Antibody Fv variants against a Streptococcus suis ATP-binding membrane protein

The target was an ATP-binding membrane protein from Streptococcus suis, possibly a single domain of it: MIIWLNGPFGVGKTTLANILHKRIENSYLYDPELLGDFLQHQLPQTVCPEDFQDYSVWRQSTYKIVFNLATKTDKIIIIPMTIYKKEYYQEIIQQLMQDKIPLEHYILLADKTTQPFWNV

The starting Fv had a heavy chain (HC) and a light chain (LC), each numbered sequentially: VH: EVQLVESGAEVKKPGSSVKVSCKASGDTFSASYFSWVRQAPGQGLEWMGGIAPIYDLANYAQKFQGRVTITADESTSTAYMELSSLRSEDTAVYYCARAAAVVDSDRLILAGIDVWGQGTTVTVSS VL: QSALTQPASVSGSLGQSVTISCTGSSSDVDRFVFISWYQQHPGKAPNLMIYDTNRASGVSNRFSGSKSGNTASLTISGLQAEDEADYYCSSSGAVNRRVFGGGTKLTVL

Here is the predicted structure of the unmutated complex.
């Protein structure tokens, strides 16, 4: 089972993910930003875009890694990650649901003081 | 303060369609998730589906797949639910509702459906 | 069928406590992580009372939520006449999936 925590940068996704990881004994915290950081540092900008979400290899690899975590373990997989484009949502979150992977998608709302990325 | 105002009551014939509107007040429409929940007379609450306007993507309960269409218009802050091929069993109150998770700096607060519309009564009779 | 099972009715006397149970399926597909509780008076929209184990804003501390295994519980202490209503549990917060329990009618004696 996957718990996907989506929402604006700085809304508290990582804090909530850590709280859930403590509450849910059989859980695993996966951070897709680590893969993104690796690809950006390892590859030239002509290959990996400045925003790693724009890189299809990051999106495809994230989907495959999460699929394997969910199918090859009995753990609840907790993923704090902003997905802000419809196409990226379709490639990752929607594809996992179409594969019949149990997934709960949460969209965290910012309080009045948080910078909204939703105003694009 | 967020408020949800639904369109007025409707009387429909079997086989027709109904489209219920839900106008949100406030400045968080595109950042929210909107659900449609119905309640037949004397019965419980039944989730029909919902939409995240930022993704322009709807999710539907399996029971309603193929009969329900949920849309959002960000320019008017309005969500819509259309139910087709109406039957007498579709006689119910139809609620729109906002689902949200709220986070503050000291505590994480996961909220369910925190704002409900007043409900729209749809009567299907021959 | 994904279901949250609630008792059809419960009753309690003024000033006493009552507990309403909400039990999910044991299957991984039907397993719930977060449960919310709603109060509904006749002819009115439901009101959120509890999300996970926290009270919603403005809800009396007489209402408390707990969970153990596949069972969530709503406890109402110091029963008052106004607590007589229908109570629903639901899978909480997720935008892509929501399930309501069948509801529980609380009668205050």
């Amino acid at each position: 089972m996957i718990i996907w925590l989506n929402g604006p940068f700085g809304v508290g996704k990582t804090t909530l993910a850590n709280i859930l990881h403590k509450r849910i004994e059989n859980s695993y915290l996966y951070d897709p930003e680590l893969l993104g950081d690796f690809l950006q540092h390892q590859l030239p900008q002509t290959v990996c875009p400045e925003d790693f979400q724009d890189y299809s290899v990051w999106r495809q690899s994230t989907y495959k890694i999460v699929f394997n975590l969910a199918t090859k373990t009995d753990k609840i997989i907790i993923i704090p990650m902003t997905i802000y484009k419809k196409e990226y949502y379709q490639e990752i979150i929607q594809q996992l649901m179409q594969d019949k992977i149990p997934l709960e998608h949460y969209i965290l709302l910012a309080d009045k003081t948080t910078q909204p990325f939703w105003n694009v | 303060e967020v408020q949800l105002v639904e369109s007025g009551a409707e009387v429909k014939k079997p086989g027709s369609s109904v489209k219920v509107s839900c106008k949100a007040s406030g400045d968080t429409f595109s950042a929210s998730y909107f659900s449609w929940v119905r309640q037949a007379p004397g019965q419980g609450l039944e989730w029909m589906g919902g939409i995240a306007p930022i993704y322009d993507l709807a999710n539907y309960a399996q029971k309603f797949q193929g009969r329900v269409t949920i849309t959002a218009d960000e320019s008017t802050s309005t969500a819509y639910m259309e139910l087709s091929s109406l039957r007498s069993e579709d006689t119910a109150v139809y609620y729109c509702a906002r689902a949200a998770a709220v986070v503050d700096s000291d505590r994480l607060i996961l909220a369910g459906i925190d704002v409900w519309g007043q409900g729209t009564t749809v009567t299907v009779s021959s | 069928q994904s279901a949250l099972t609630q008792p059809a009715s419960v009753s309690g006397s003024l000033g006493q406590s009552v507990t309403i149970s909400c039990t999910g399926s044991s299957s991984d597909v039907d397993r719930f992580v977060f449960i919310s509780w709603y109060q509904q008076h006749p002819g009115k929209a439901p009101n959120l009372m509890i999300y996970d184990t926290n009270r919603a804003s403005g809800v009396s501390n007489r209402f408390s939520g707990s969970k153990s295994g596949n069972t969530a519980s709503l406890t109402i202490s110091g029963l008052q006449a106004e607590d007589e209503a229908d109570y629903y549990c639901s899978s909480s917060g997720a935008v892509n999936r929501r399930v309501f329990g069948g509801g529980t009618k609380l009668t205050v004696l």

All structures and effects on binding were computed, and none was measured.

The first design combined HC Leu108 to Glu with LC Asn96 to Phe. With these mutations, the binder was predicted to hold the target far less firmly. HC Leu108, in CDR-H3, had rested against target Thr15 and Leu16. LC Asn96, in CDR-L3, had hydrogen-bonded to the backbone of target Leu103 and His105, which a phenyl ring cannot do. No reliable pose emerged, and either mutation could have been responsible. Both were discarded.

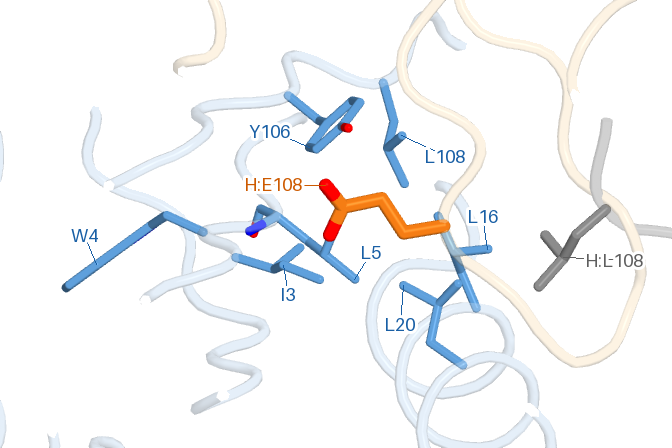
HC Leu108 to Glu, overlaid on the earlier pose near target Leu16, Leu20 and Tyr106, with the old side chain gray, the new one orange and target residues blue. Each close-up shows one of several predicted models, with close polar atoms joined by dashes; the discussion ignores those that don't recur across predictions.

LC Asp30 to Val, applied to the starting binder, yielded a tighter predicted complex. This CDR-L1 aspartate had made no steady contact, and the valine only grazed target Glu104. So marginal a contact explained little, although removing a negative charge near a glutamate may have relieved repulsion. This design became the parent sequence.

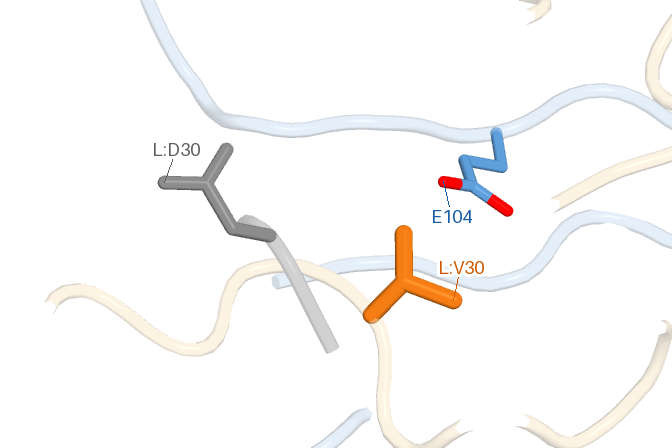
LC Asp30 to Val beside target Glu104, with the old binder overlaid on the new pose.

LC Ala94 to Ser, in CDR-L3, was predicted to be a setback. The alanine had packed against target Glu104 and Tyr106. Serine kept the tyrosine contact and hydrogen-bonded to the glutamate, but the binder shifted and LC Val33 lost contact with target Ile24. The new bond apparently did not repay the cost of rearranging the interface, and alanine was retained.

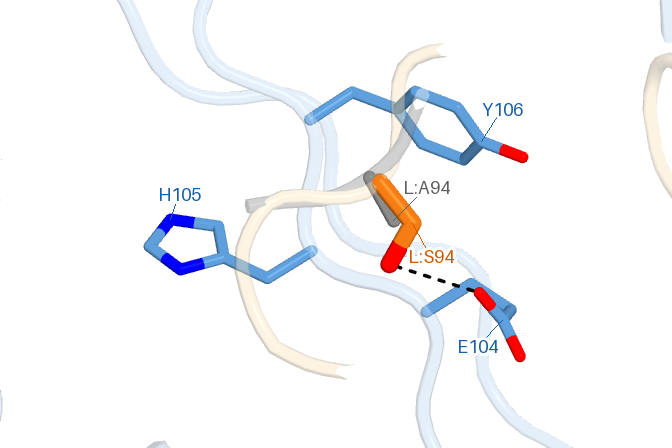
LC Ala94 to Ser with target Glu104, His105 and Tyr106.

Carrying LC Arg97 to Gly, the modelled complex appeared far less stable than that of the parent sequence. This CDR-L3 arginine had formed a salt bridge with target Glu104, and the variant could not be placed with confidence. Glycine removed the charge and may also have loosened a loop that lay along a target strand. Arginine stayed.

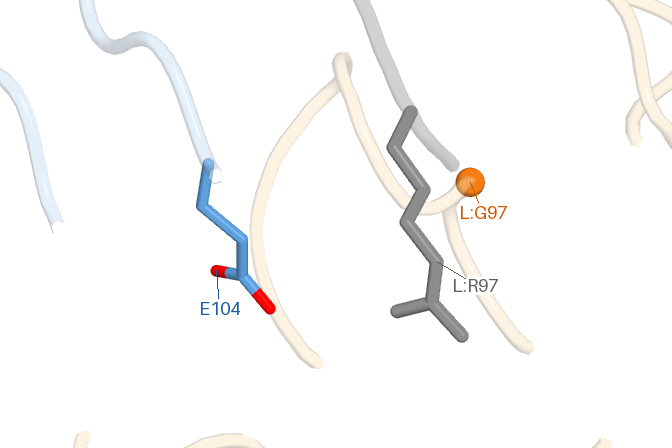
LC Arg97 to Gly with target Glu104.

Under HC Leu57 to Ile, in CDR-H2, interaction with the target was expected to be essentially unaffected. Both isomers packed against target Tyr89, suggesting that this contact tolerated either branching pattern. The pose shifted and HC Tyr55 lost its contact with target Trp118, at no evident cost. The parent sequence was kept.

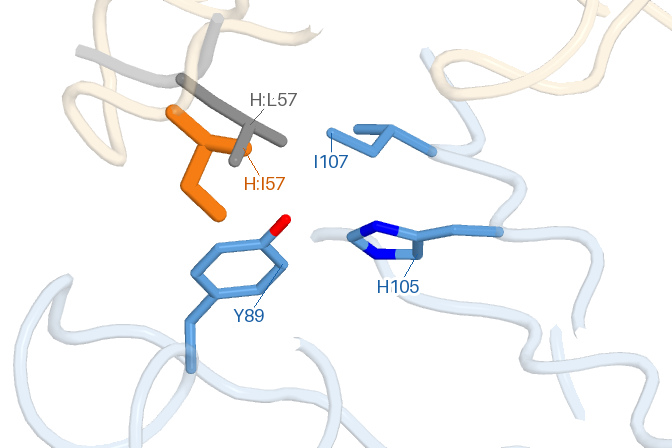
HC Leu57 to Ile with target Tyr89, His105 and Ile107.

With HC Leu108 to Glu alone, the binder was predicted to hold the target about as firmly as the parent sequence did. The leucine had touched target Leu16, whereas glutamate found no steady partner, and HC Tyr55 again left target Trp118. The leucine contact therefore seemed dispensable. This pointed to LC Asn96 to Phe as the likelier cause of the first design's large loss, although the two backgrounds differed. The glutamate was not adopted.

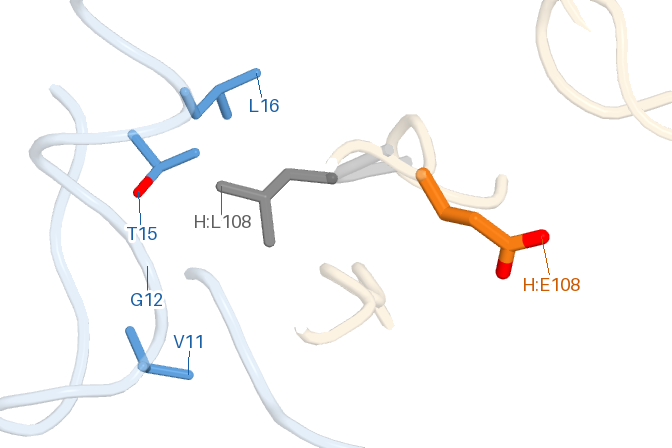
HC Leu108 to Glu with target Val11, Gly12, Thr15 and Leu16.

HC Tyr55 to Lys and HC Leu108 to Val, applied together, yielded a binder computed to be looser. In the parent sequence, the CDR-H2 tyrosine lay against target Trp118 and the leucine against target Leu16, but the variant had no dependable pose. Since HC position 108 had tolerated glutamate, exchanging the aromatic ring for a flexible, charged side chain was the more plausible cause. Neither mutation was kept.

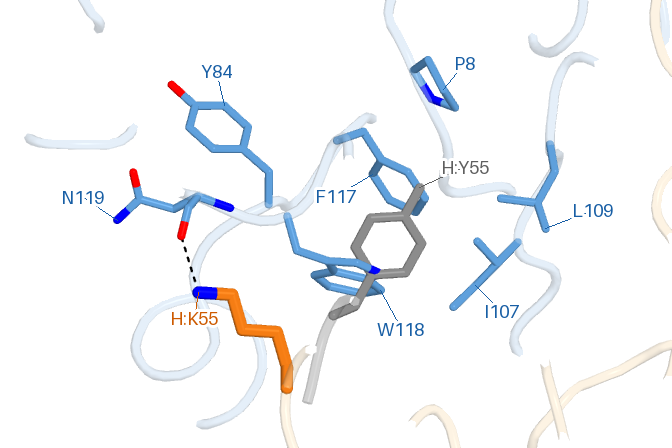
HC Tyr55 to Lys with target Pro8, Tyr84 and Trp118 among the surrounding residues.

HC Ala31 to Met, in CDR-H1, was likely a setback for predicted binding. Alanine had only brushed target Leu109, while the longer methionine reached target Pro8. Meanwhile, HC Tyr55 moved from target Trp118 to Tyr84. The contacts did not clearly explain the loss, and the mutation was dropped.

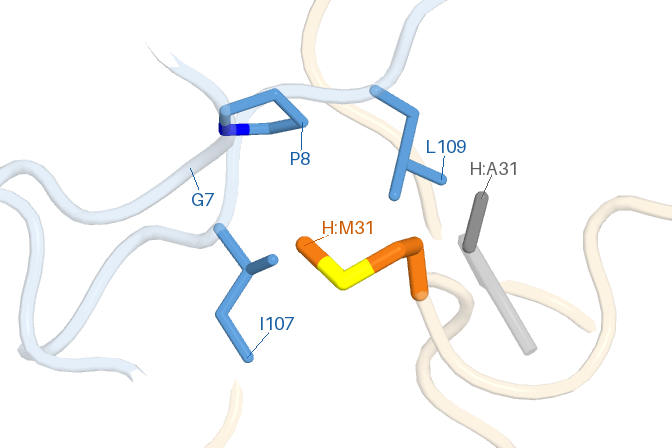
HC Ala31 to Met near target Pro8 and Leu109, with the old binder overlaid on the new pose.

Carrying HC Tyr33 to Thr, also in CDR-H1, the computed complex appeared more stable than that of the parent sequence. Tyrosine had made no steady contact, but threonine packed against target Ile107. HC Val103 also gained contact with target Thr15, although the salt bridge between HC Asp56 and target Lys86 was lost. A small, β-branched side chain probably fitted the target strand better than a bulky ring. The mutation joined LC Val30 in the parent sequence.

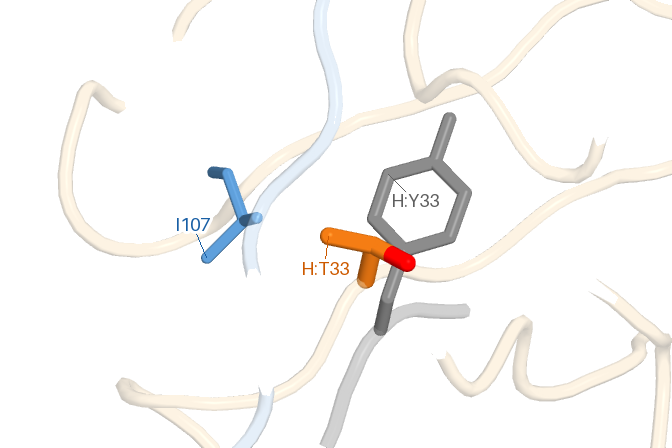
HC Tyr33 to Thr with target Ile107.

Under HC Arg98 to Phe together with LC Asn96 to Arg, interaction was predicted to be strongly disfavoured. HC Arg98, at the base of CDR-H3, had scarcely reached target Leu109. LC Asn96 had packed against target Met97 while bonding to the backbone of target Leu103 and His105. No credible pose remained, and the pair was rejected. Both designs that replaced this asparagine fared badly, consistent with a need for its short amide, but neither tested it alone.

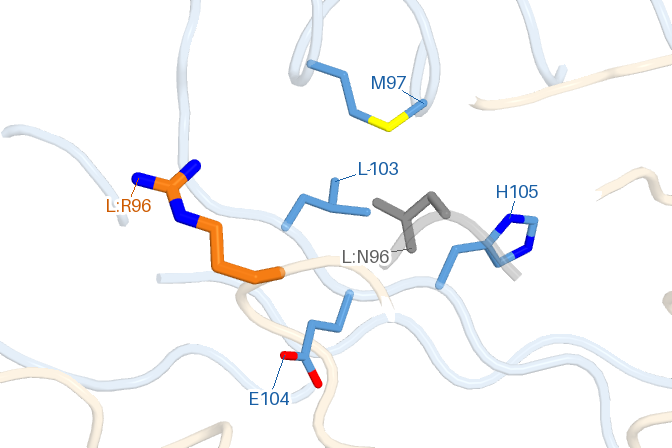
LC Asn96 to Arg, overlaid on the earlier pose with target Met97, Leu103, Glu104 and His105.

With HC Ala101 to His and LC Ser92 to His, the binder was expected to hold the target much less firmly. The CDR-H3 alanine had nestled against target Leu108 and shared a backbone hydrogen bond with target Leu109. The CDR-L3 serine had both touched and hydrogen-bonded to target Tyr106. Such close approaches probably left little room for imidazole rings, though the variant gave no trustworthy pose and the two effects could not be separated. Both small residues stayed.

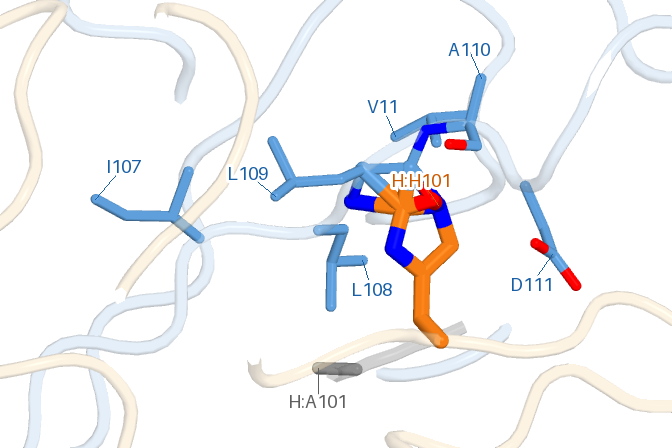
HC Ala101 to His with target Val11 and the stretch from Ile107 to Asp111.

HC Tyr55 to Glu and HC Leu110 to Asp, applied to the same parent sequence, yielded a far looser binder in the prediction. In this background, the tyrosine had hydrogen-bonded to target Asn6 and the backbone of Ile83, and packed against target Lys85, Lys86, Tyr89, His105 and Ile107. The CDR-H3 leucine had contacted target Leu16. Carboxylates are costly to bury and probably suited such packing sites poorly, but no reliable pose showed which mattered more. Both were discarded.

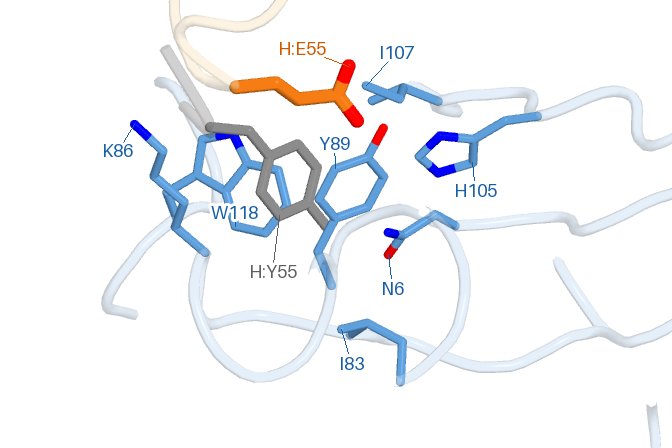
HC Tyr55 to Glu with target Asn6, Ile83, Lys86, Tyr89 and their neighbours.

LC Arg97 to His was computed to be a large setback. The salt bridge to target Glu104 gave way to a glancing contact. LC Ala94 also lost that glutamate, HC Leu57 lost target Lys86, and HC Val103 exchanged target Leu16 for Gly12. Histidine is shorter than arginine and mostly neutral, so this result and the glycine result together suggested a need for reach and positive charge. Arginine was again retained.

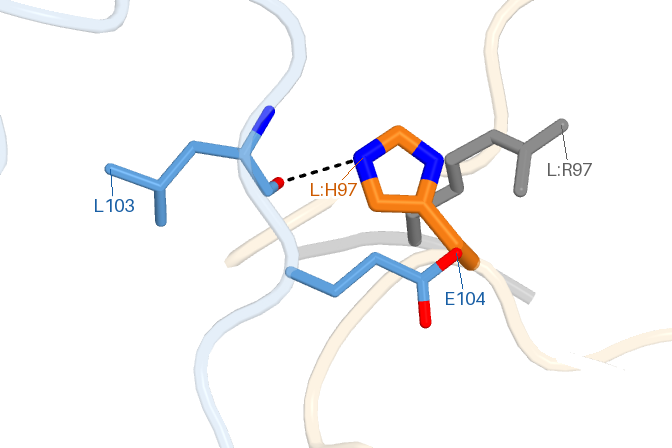
LC Arg97 to His with target Leu103 and Glu104.

Carrying HC Ala52 to Ile and HC Leu57 to Ile, both in CDR-H2, the modelled complex appeared more stable than that of the parent sequence. HC Ile52 packed against target Ile107, which alanine had hardly reached, while HC Ile57 preserved the contacts with target Lys86 and Tyr89. Elsewhere, LC Phe34 gained target Leu16, HC Leu108 lost target Leu16 and Ile19, and HC Tyr55 lost target Ile107. Because HC Leu57 to Ile alone had been neutral in an earlier background, the added hydrophobic bulk at HC position 52 was the likelier source of the gain. Both mutations entered the parent sequence.

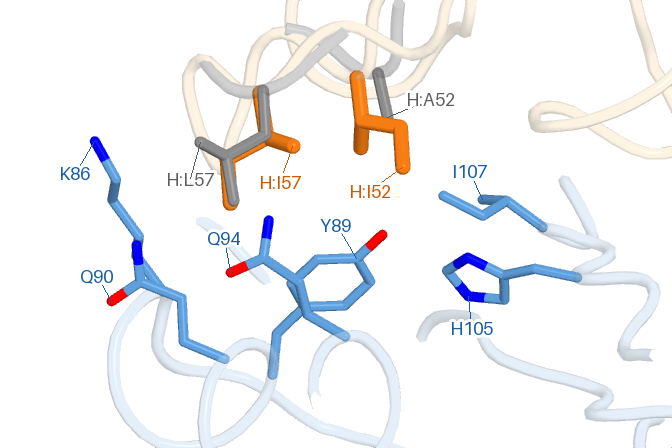
HC Ala52 to Ile and HC Leu57 to Ile with target residues including Lys86, Tyr89 and Ile107.

Under HC Tyr55 to Asp, interaction was predicted to be heavily disfavoured. Tyrosine had bonded to target Asn6 and the Ile83 backbone while lying against target Ile83, Lys85, Lys86 and Tyr89. The variant could not be positioned reliably. Aspartate presumably lacked the reach and surface of the ring, and the nearby target lysines did not compensate. Designs with either charge here had all lost ground, though only this one isolated the position. Tyrosine was kept.

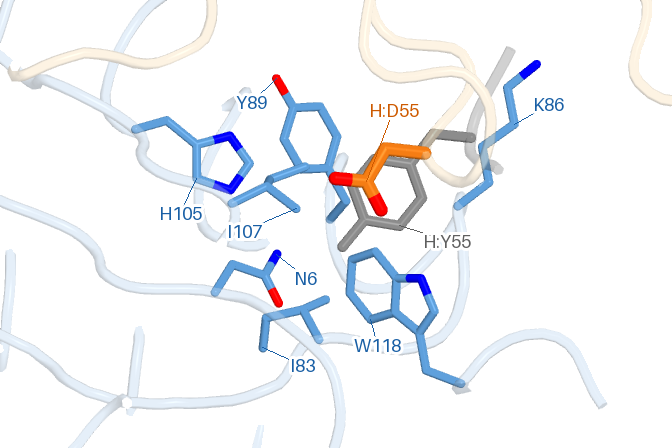
HC Tyr55 to Asp, overlaid on the earlier pose near target Asn6, Ile83, Lys86 and Tyr89.

The best design overall carried LC Asp30 to Val, HC Tyr33 to Thr, HC Ala52 to Ile and HC Leu57 to Ile. It was predicted to bind far better than the starting Fv, with moderate confidence in the modelled interface.

Its sequence was: VH: EVQLVESGAEVKKPGSSVKVSCKASGDTFSASTFSWVRQAPGQGLEWMGGIIPIYDIANYAQKFQGRVTITADESTSTAYMELSSLRSEDTAVYYCARAAAVVDSDRLILAGIDVWGQGTTVTVSS VL: QSALTQPASVSGSLGQSVTISCTGSSSDVVRFVFISWYQQHPGKAPNLMIYDTNRASGVSNRFSGSKSGNTASLTISGLQAEDEADYYCSSSGAVNRRVFGGGTKLTVL

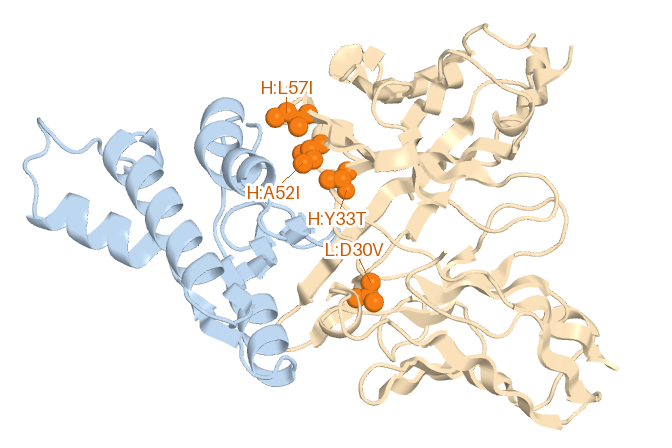
The whole final complex, with the target pale blue, the binder pale orange and side chains that differ from the start as orange spheres.

The predictions favoured a binder that gripped the target segment from Leu103 to Leu109 with both chains. The light chain supplied backbone hydrogen bonds through LC Val95 and the short, polar LC Asn96, a long cation at LC Arg97 for target Glu104, and small side chains at LC Ser92 and Ala94 against target Tyr106. Neutral valine was preferred to aspartate at LC position 30. The heavy chain placed β-branched HC Thr33 and Ile52 against target Ile107, and the small HC Ala101 beside target Leu108 and Leu109. Next to this segment, the predictions favoured an aromatic, hydrogen-bonding HC Tyr55 and either leucine or isoleucine at HC position 57. On the helical side, HC Val103 and LC Phe34 covered target Leu16, and LC Asp52 paired with target Arg23, although these binder positions were never varied.

HC position 108 tolerated a charge, but the predictions argued against one at HC position 55, against losing LC Arg97, and against serine at LC position 94 or methionine at HC position 31. On the weaker evidence of paired mutations, they also discouraged bulky side chains at LC positions 92 and 96 and HC position 101, and an acid at HC position 110.